# Fitting a nanobody to a RadC-like JAB domain

How can a binder cover exposed aromatic and aliphatic side chains while also satisfying the polar groups among them and two aspartates in a nearby loop? That is the problem posed by this site on a RadC-like JAB domain-containing protein from Sphingobacterium.

Target sequence, possibly a single domain of the protein: MSHFVHTFSISSTVLTKKKEVLDYLNLRVPGILFTAIYLDDHLTYLFVKTKGRVSDLILLLLVQKGIVTQLLNSDVSNGNVDIPIIV

Starting nanobody: QVQLVESGGGLVQAGGSLRLSCAASGFTSNNYIMRWYRQAPGKEREWVAAIHWSSGVTYYADSVKGRFTISRDNAKNTVYLQMNSLKPEDTAVYYCNVKDLSNFDRLTDYWGQGTQVTVSA

Co-folded model of the target and the binder:
Amino acid sequence: MSHFVHTFSISSTVLTKKKEVLDYLNLRVPGILFTAIYLDDHLTYLFVKTKGRVSDLILLLLVQKGIVTQLLNSDVSNGNVDIPIIV
Amino acid sequence: QVQLVESGGGLVQAGGSLRLSCAASGFTSNNYIMRWYRQAPGKEREWVAAIHWSSGVTYYADSVKGRFTISRDNAKNTVYLQMNSLKPEDTAVYYCNVKDLSNFDRLTDYWGQGTQVTVSA
């Protein structure tokens, strides 16, 4: 069974309303397994792991909520294995 | 292993231009954000610009908007920083960095060695 990980850059304004935004997504996007928000320098990333190919839906919902958002990546993540990149 | 090699630094008069290059190898996915940082003597390292590898989305610090352009050449696995209208305050060591976003529970940074840019009045 394949899962998907969607990576977005989002407005840093989300940091002041993280629970509201994550609750909004969890209620409206089927099959969310995991979410994480990570701040790095002047960029805020949103990672969403899901059962289905729902990146367009997530993007639409974030834009509808007034959050400046860009989809960076949407790839299959094998649900049994998240292999780290070896340096 | 991800490896980064910077080049293109040098001495230039104010108002001039330079193009920095960061040759990259060892990518195993396409979910990377590639970045330029700079550090002037006695100052903290500061972020300058970023480009996401697969999407091509770009970002700029306010201090360089309109003067610097980040770009990439997919065939050469190389990221460029075109620096125009250079000012003495742009003098710094410029570092190429990549952050692997593919494993969100373990984000890993890789750094180049740095290249010196000196802008004379």

Residues are numbered sequentially along each chain, without an antibody numbering scheme. All structures and outcomes here are predictions, untested by experiment. Each round makes replacements in the running best, initially the starting nanobody, and they carry forward only if the variant comes out ahead.

## Round 1

Problem: What happens with S55V in CDR2 and L101Y in CDR3?

Solution: Predicted affinity falls sharply. Binder S55 originally rests against target L72, and binder L101 against target Y45 and F47, but the variant cannot be placed reliably. Both side chains grow, so crowding is plausible at either position.

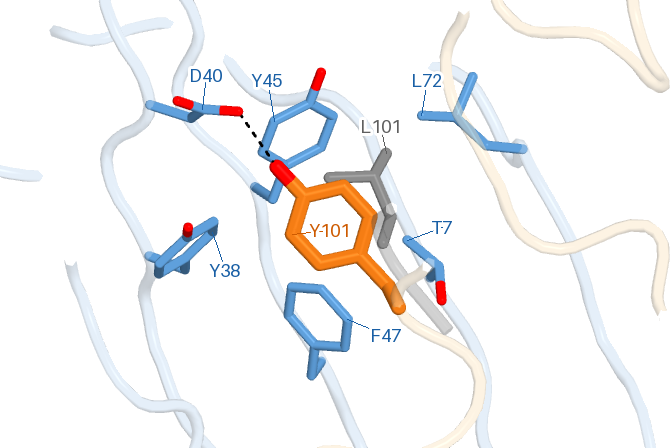
L101Y is shown with the old side chain gray, the new one orange, and target residues including Y45 and F47 blue. The close-ups each come from a single predicted structure, whose polar contacts are dashed; the text counts only contacts that most of the models share.

## Round 2

Problem: How does CDR1 respond to N31Q with R35E?

Solution: The pair comes out far behind in the prediction, with no dependable binding geometry. Binder N31 normally hydrogen-bonds to target T7 and touches N73, while binder R35 forms salt bridges with target D40 and D41. Glutamate would probably repel those aspartates, though the longer glutamine may also contribute.

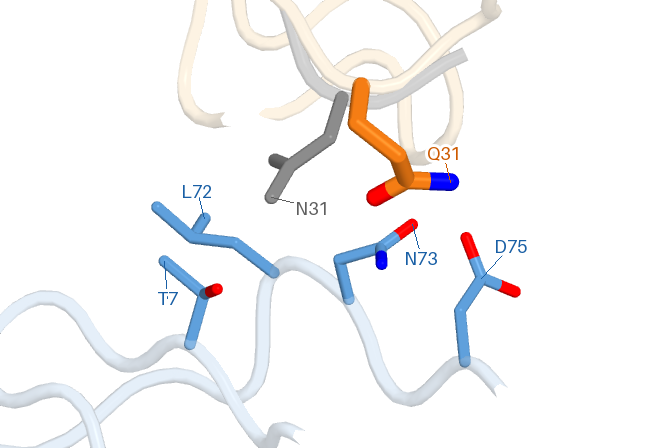
N31Q is overlaid on the earlier pose, near target T7 and N73.

## Round 3

Problem: What about R35W in CDR1 with Y110N in CDR3?

Solution: There is a large fall in predicted affinity, and no trustworthy pose emerges. Tryptophan cannot reproduce arginine's salt bridges to target D40 and D41. Binder Y110 has no consistent target contact, making R35W the likelier cause, although the pair does not isolate it.

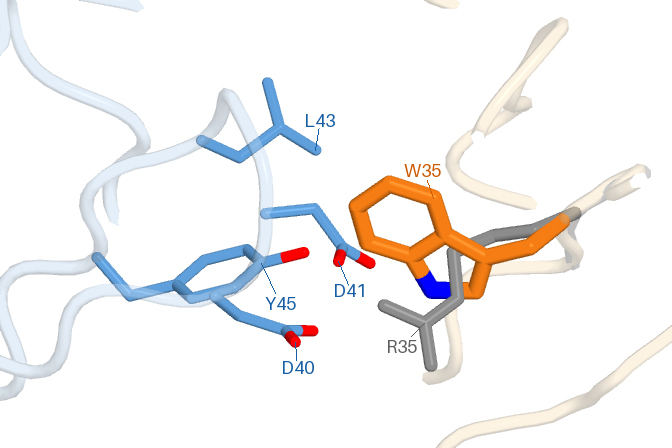
R35W is superimposed on the earlier pose beside target D40 and D41.

## Round 4

Problem: What follows from S29G in CDR1 and Y59F in CDR2?

Solution: Predicted affinity is essentially unchanged, so neither is kept. Binder position 29 makes no steady contact either way. At binder position 59, phenylalanine loses the hydrogen bond to target S9 but still lies against S9 and L43, suggesting that the ring matters more than its hydroxyl.

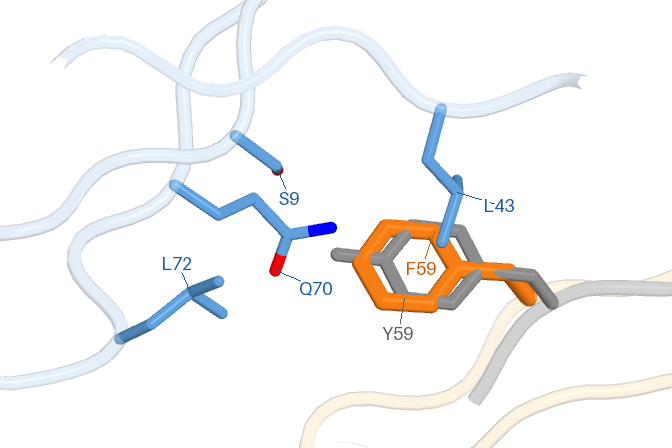
Y59F appears with target S9, L43, Q70 and L72.

## Round 5

Problem: How does the CDR1 replacement N31L fare alone?

Solution: It comes out far behind in the prediction, and its placement becomes uncertain. Leucine is roughly asparagine's size, but its side chain cannot hydrogen-bond to target T7. The spot beside target T7 and N73 seems to need a polar partner.

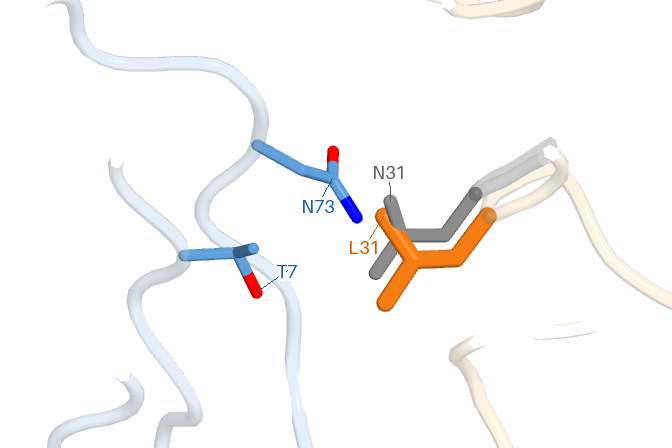
N31L is drawn with target T7 and N73.

## Round 6

Problem: And N31T, which puts a polar residue at the same position?

Solution: Predicted affinity again falls steeply, with no convincing pose. Threonine can form hydrogen bonds, but it is shorter and branches near the backbone. Meeting target T7 and N73 probably depends on asparagine's reach and shape as well as its polarity.

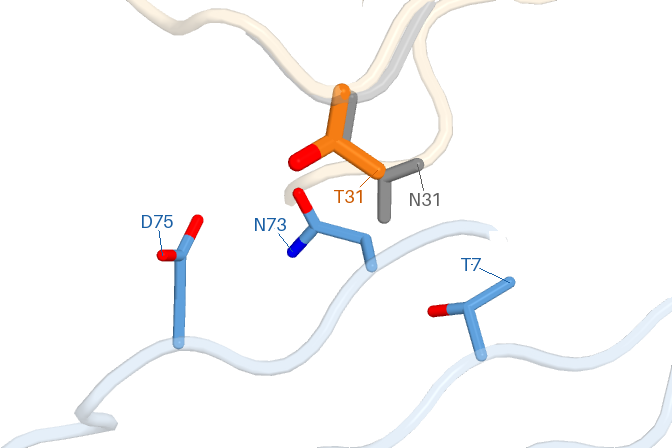
N31T is laid over the earlier pose, with target T7, N73 and D75.

## Round 7

Problem: What does an aromatic ring do in CDR3, through L101F?

Solution: The variant lands far behind in the prediction. Phenylalanine retains leucine's contacts with target Y45 and F47 and also reaches T7. Binder K99 gains a hydrogen bond to target Y38, while binder F104 loses target F34. The ring may disturb how the loop sits, but the contacts alone do not explain so large a loss.

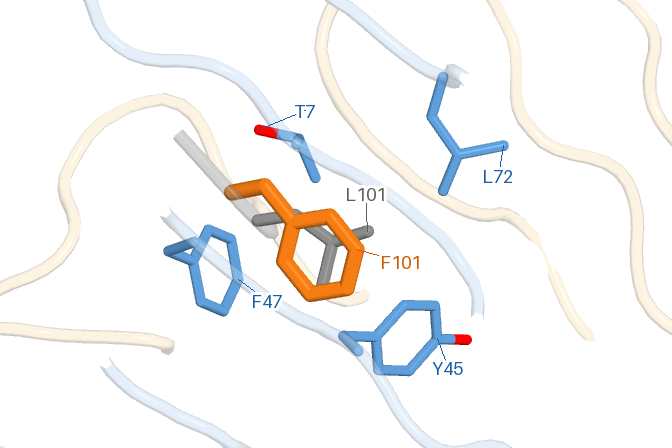
L101F is shown among target T7, Y45, F47 and L72.

## Round 8

Problem: Further along CDR3, what is the effect of F104L with R106P?

Solution: The prediction is about level, and the running best stays. Binder F104 covers target V5, F34 and F47, whereas leucine meets target Y38 and F47. Binder position 106 has no stable contact before or after. Packing of binder K99 on target D40 and binder L107 on target Y38 is lost, so this region appears to tolerate some rearrangement.

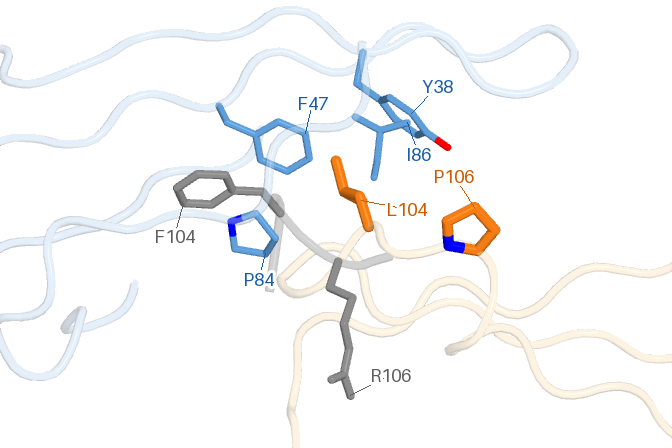
F104L and R106P appear near target Y38 and F47, with the old binder overlaid on the new pose.

## Round 9

Problem: How does F104M, a flexible CDR3 side chain, compare?

Solution: Predicted affinity holds about steady, and the replacement is not adopted. Methionine keeps target F34 and F47 while giving up V5. An aromatic ring seems optional on this hydrophobic patch.

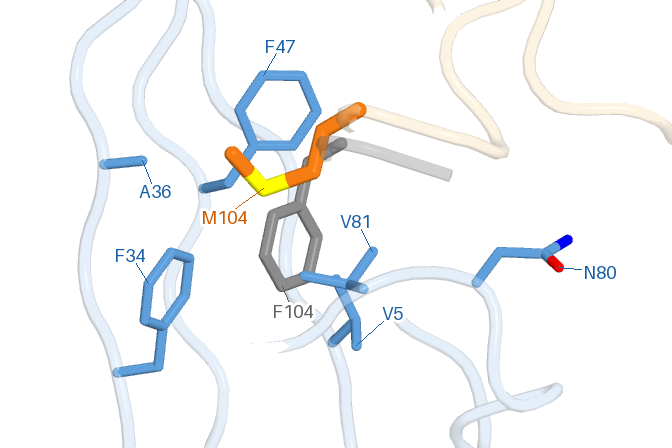
F104M is pictured with target residues including V5, F34 and F47.

## Round 10

Problem: What comes of removing one carbon in CDR1 with I33V?

Solution: Predicted affinity falls. Binder I33 sits against target Y45, which the shorter valine only grazes. Reaching that ring probably contributes useful packing.

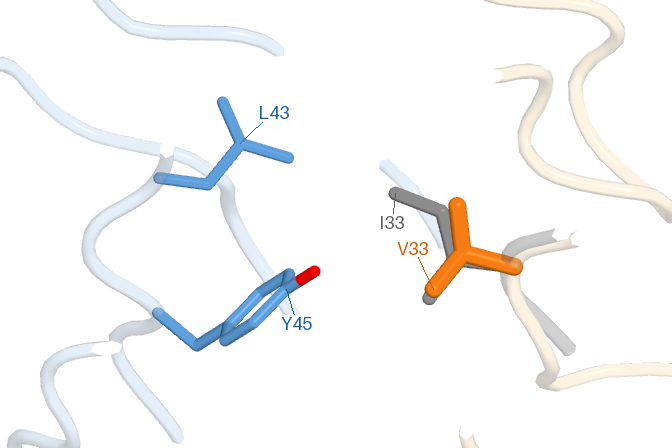
I33V is drawn beside target L43 and Y45.

## Round 11

Problem: What happens when N31D in CDR1 and S54R in CDR2 introduce charges?

Solution: Together they come out far behind in the prediction. Binder D31 touches and hydrogen-bonds to target N73, but the bond to target T7 is gone. Binder S54 only brushes target L72 and N73, whereas arginine packs against N73, hydrogen-bonds to it and forms a salt bridge with target D75. Losing the T7 bond or stripping water from the new charges may outweigh these gains.

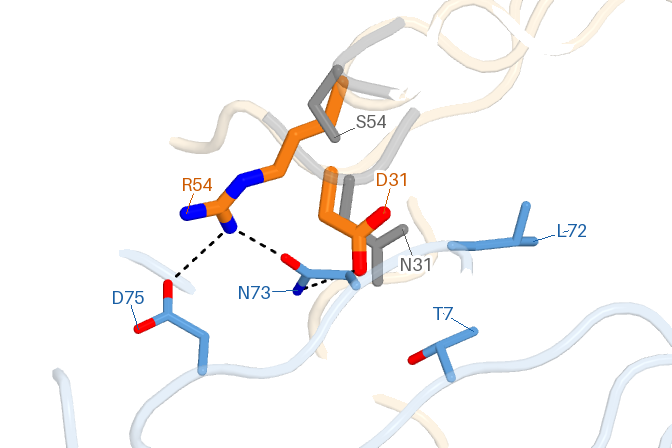
S54R and N31D are shown with target T7, L72, N73 and D75.

## Round 12

Problem: How do N31E and I33L fare together in CDR1?

Solution: Predicted affinity falls a long way. With no reliable pose, the original contacts of binder N31 with target T7 and N73, and of binder I33 with target Y45, cannot be followed. Earlier rounds cast suspicion on position 31, leaving leucine's own effect unknown.

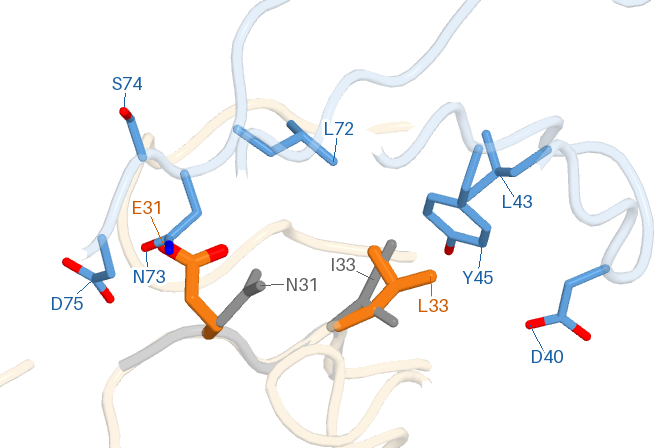
N31E and I33L are placed on the earlier pose, near target Y45 and N73.

## Round 13

Problem: What results from Y32V in CDR1 and D105R in CDR3?

Solution: This variant comes out ahead in the prediction and becomes the running best, carrying both replacements forward. Neither original residue contacts the target steadily, nor does the new valine, and arginine only skims target Y38 and N80. The contacts explain little. A better charge match or altered loop shape is possible, and neither replacement can take sole credit.

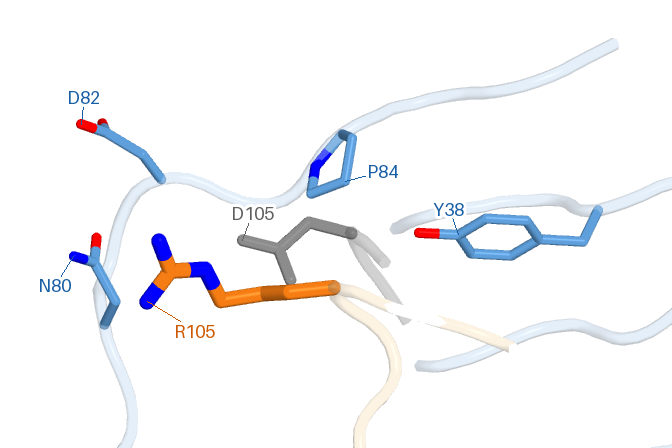
D105R appears with target Y38, N80, D82 and P84.

## Round 14

Problem: What does I33M do in CDR1 of this running best?

Solution: Predicted affinity rises, and I33M is kept alongside Y32V and D105R. Both isoleucine and methionine lie against target Y45. The longer, unbranched chain may fit the ring more comfortably, an inference consistent with the loss on shortening to valine.

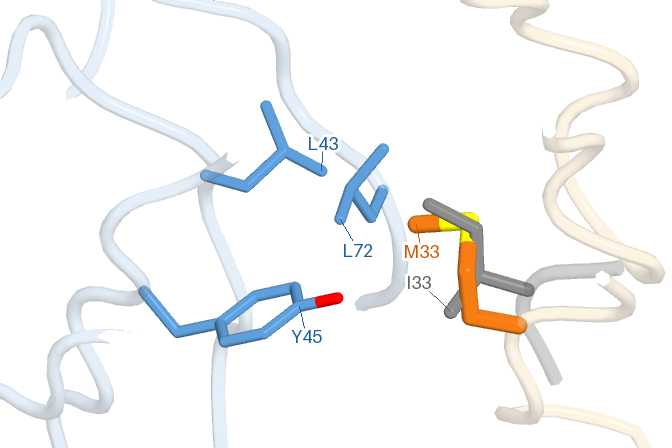
I33M is pictured with target L43, Y45 and L72.

## Round 15

Problem: How does CDR2 take the more hydrophobic H52L?

Solution: It comes out far behind the running best in the prediction. Leucine still touches target L72, but binder S55 and V57 lose that residue, and binder S54 loses the hydrogen bond it now makes to target N73. New packing of binder A50 on target H42 and a hydrogen bond from binder Y59 to target Q70 do not compensate. Histidine may help position the whole loop.

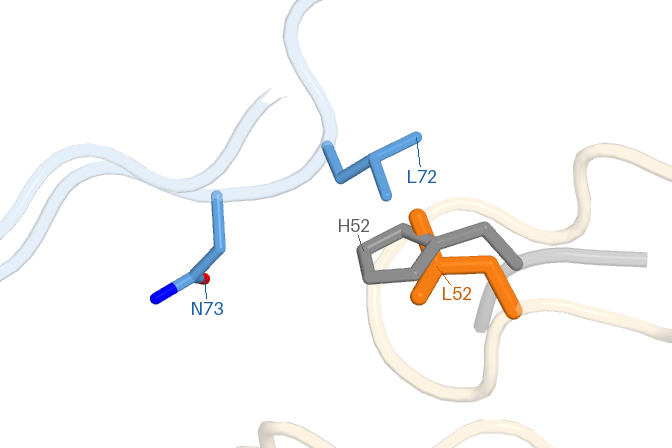
H52L is shown beside target L72 and N73.

## Round 16

Problem: What follows from F104P and T108R in CDR3?

Solution: Predicted affinity barely moves, so neither is retained. Proline gives up target V5 but keeps F34, F47 and the running best's backbone hydrogen bond to target Y38. Binder position 108 still lacks a steady contact. The pose shifts, with binder R105 gaining target F34 and binder S54 losing its hydrogen bond to the backbone of target L72. These changes may roughly cancel.

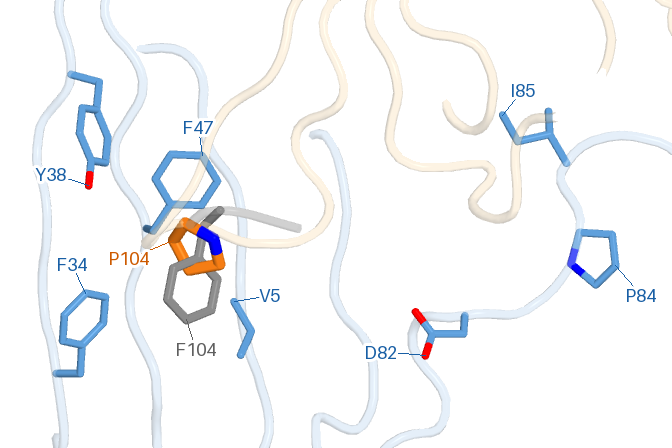
F104P is drawn with target residues including V5, F34, Y38 and F47.

## Round 17

Problem: What is the result of combining L101Y and F104T in CDR3?

Solution: Predicted affinity falls heavily. Binder Y101 keeps target Y45 and F47, adds Y38 and hydrogen-bonds to D40, while binder K99 gains a hydrogen bond to target Y38. However, binder T104 retains only target F47, losing V5, F34 and the backbone bond to Y38, and binder L107 loses target F47. Extra bulk at 101 and reduced hydrophobic coverage at 104 could both contribute.

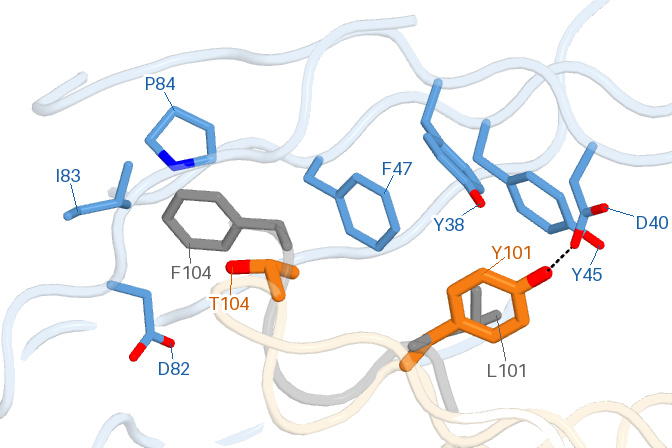
F104T and L101Y appear with target residues including Y38, D40, Y45 and F47.

## What this target wants

The overall best is the design from round 14, carrying Y32V, I33M and D105R. It comes out far ahead of the start in the prediction, with a confidently modelled interface.

Final sequence: QVQLVESGGGLVQAGGSLRLSCAASGFTSNNVMMRWYRQAPGKEREWVAAIHWSSGVTYYADSVKGRFTISRDNAKNTVYLQMNSLKPEDTAVYYCNVKDLSNFRRLTDYWGQGTQVTVSA

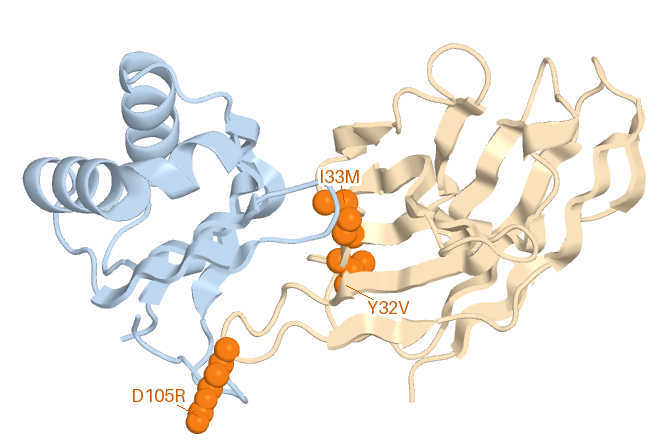
The final complex shows the target in pale blue and the binder in pale orange, with side chains that differ from the start as orange spheres.

In CDR1, the predictions favor asparagine at binder position 31, facing target T7 and N73, and methionine at 33, against target Y45. They are also consistent with keeping positive charge near the acidic loop, where binder R35 and K99 pair with target D40. Binder framework residues Y37 and W47 meet target D41 and H42 respectively, although they, like K99, are never varied.

In CDR2, the predictions favor histidine at 52, with its neighbors gathered around target L72 and N73, and accept either tyrosine or phenylalanine at 59. In CDR3, they favor leucine at 101 against target Y45 and F47, while 104 accepts several nonpolar shapes. Binder V32 and R105 are favored as a pair.

The predictions argue against replacing binder N31 or H52, shortening 33, or putting an aromatic ring at 101. On evidence from paired replacements only, they also discourage removing the positive charge at 35. Across this site, they favor preserving the fit of neighboring residues over simply adding contacts.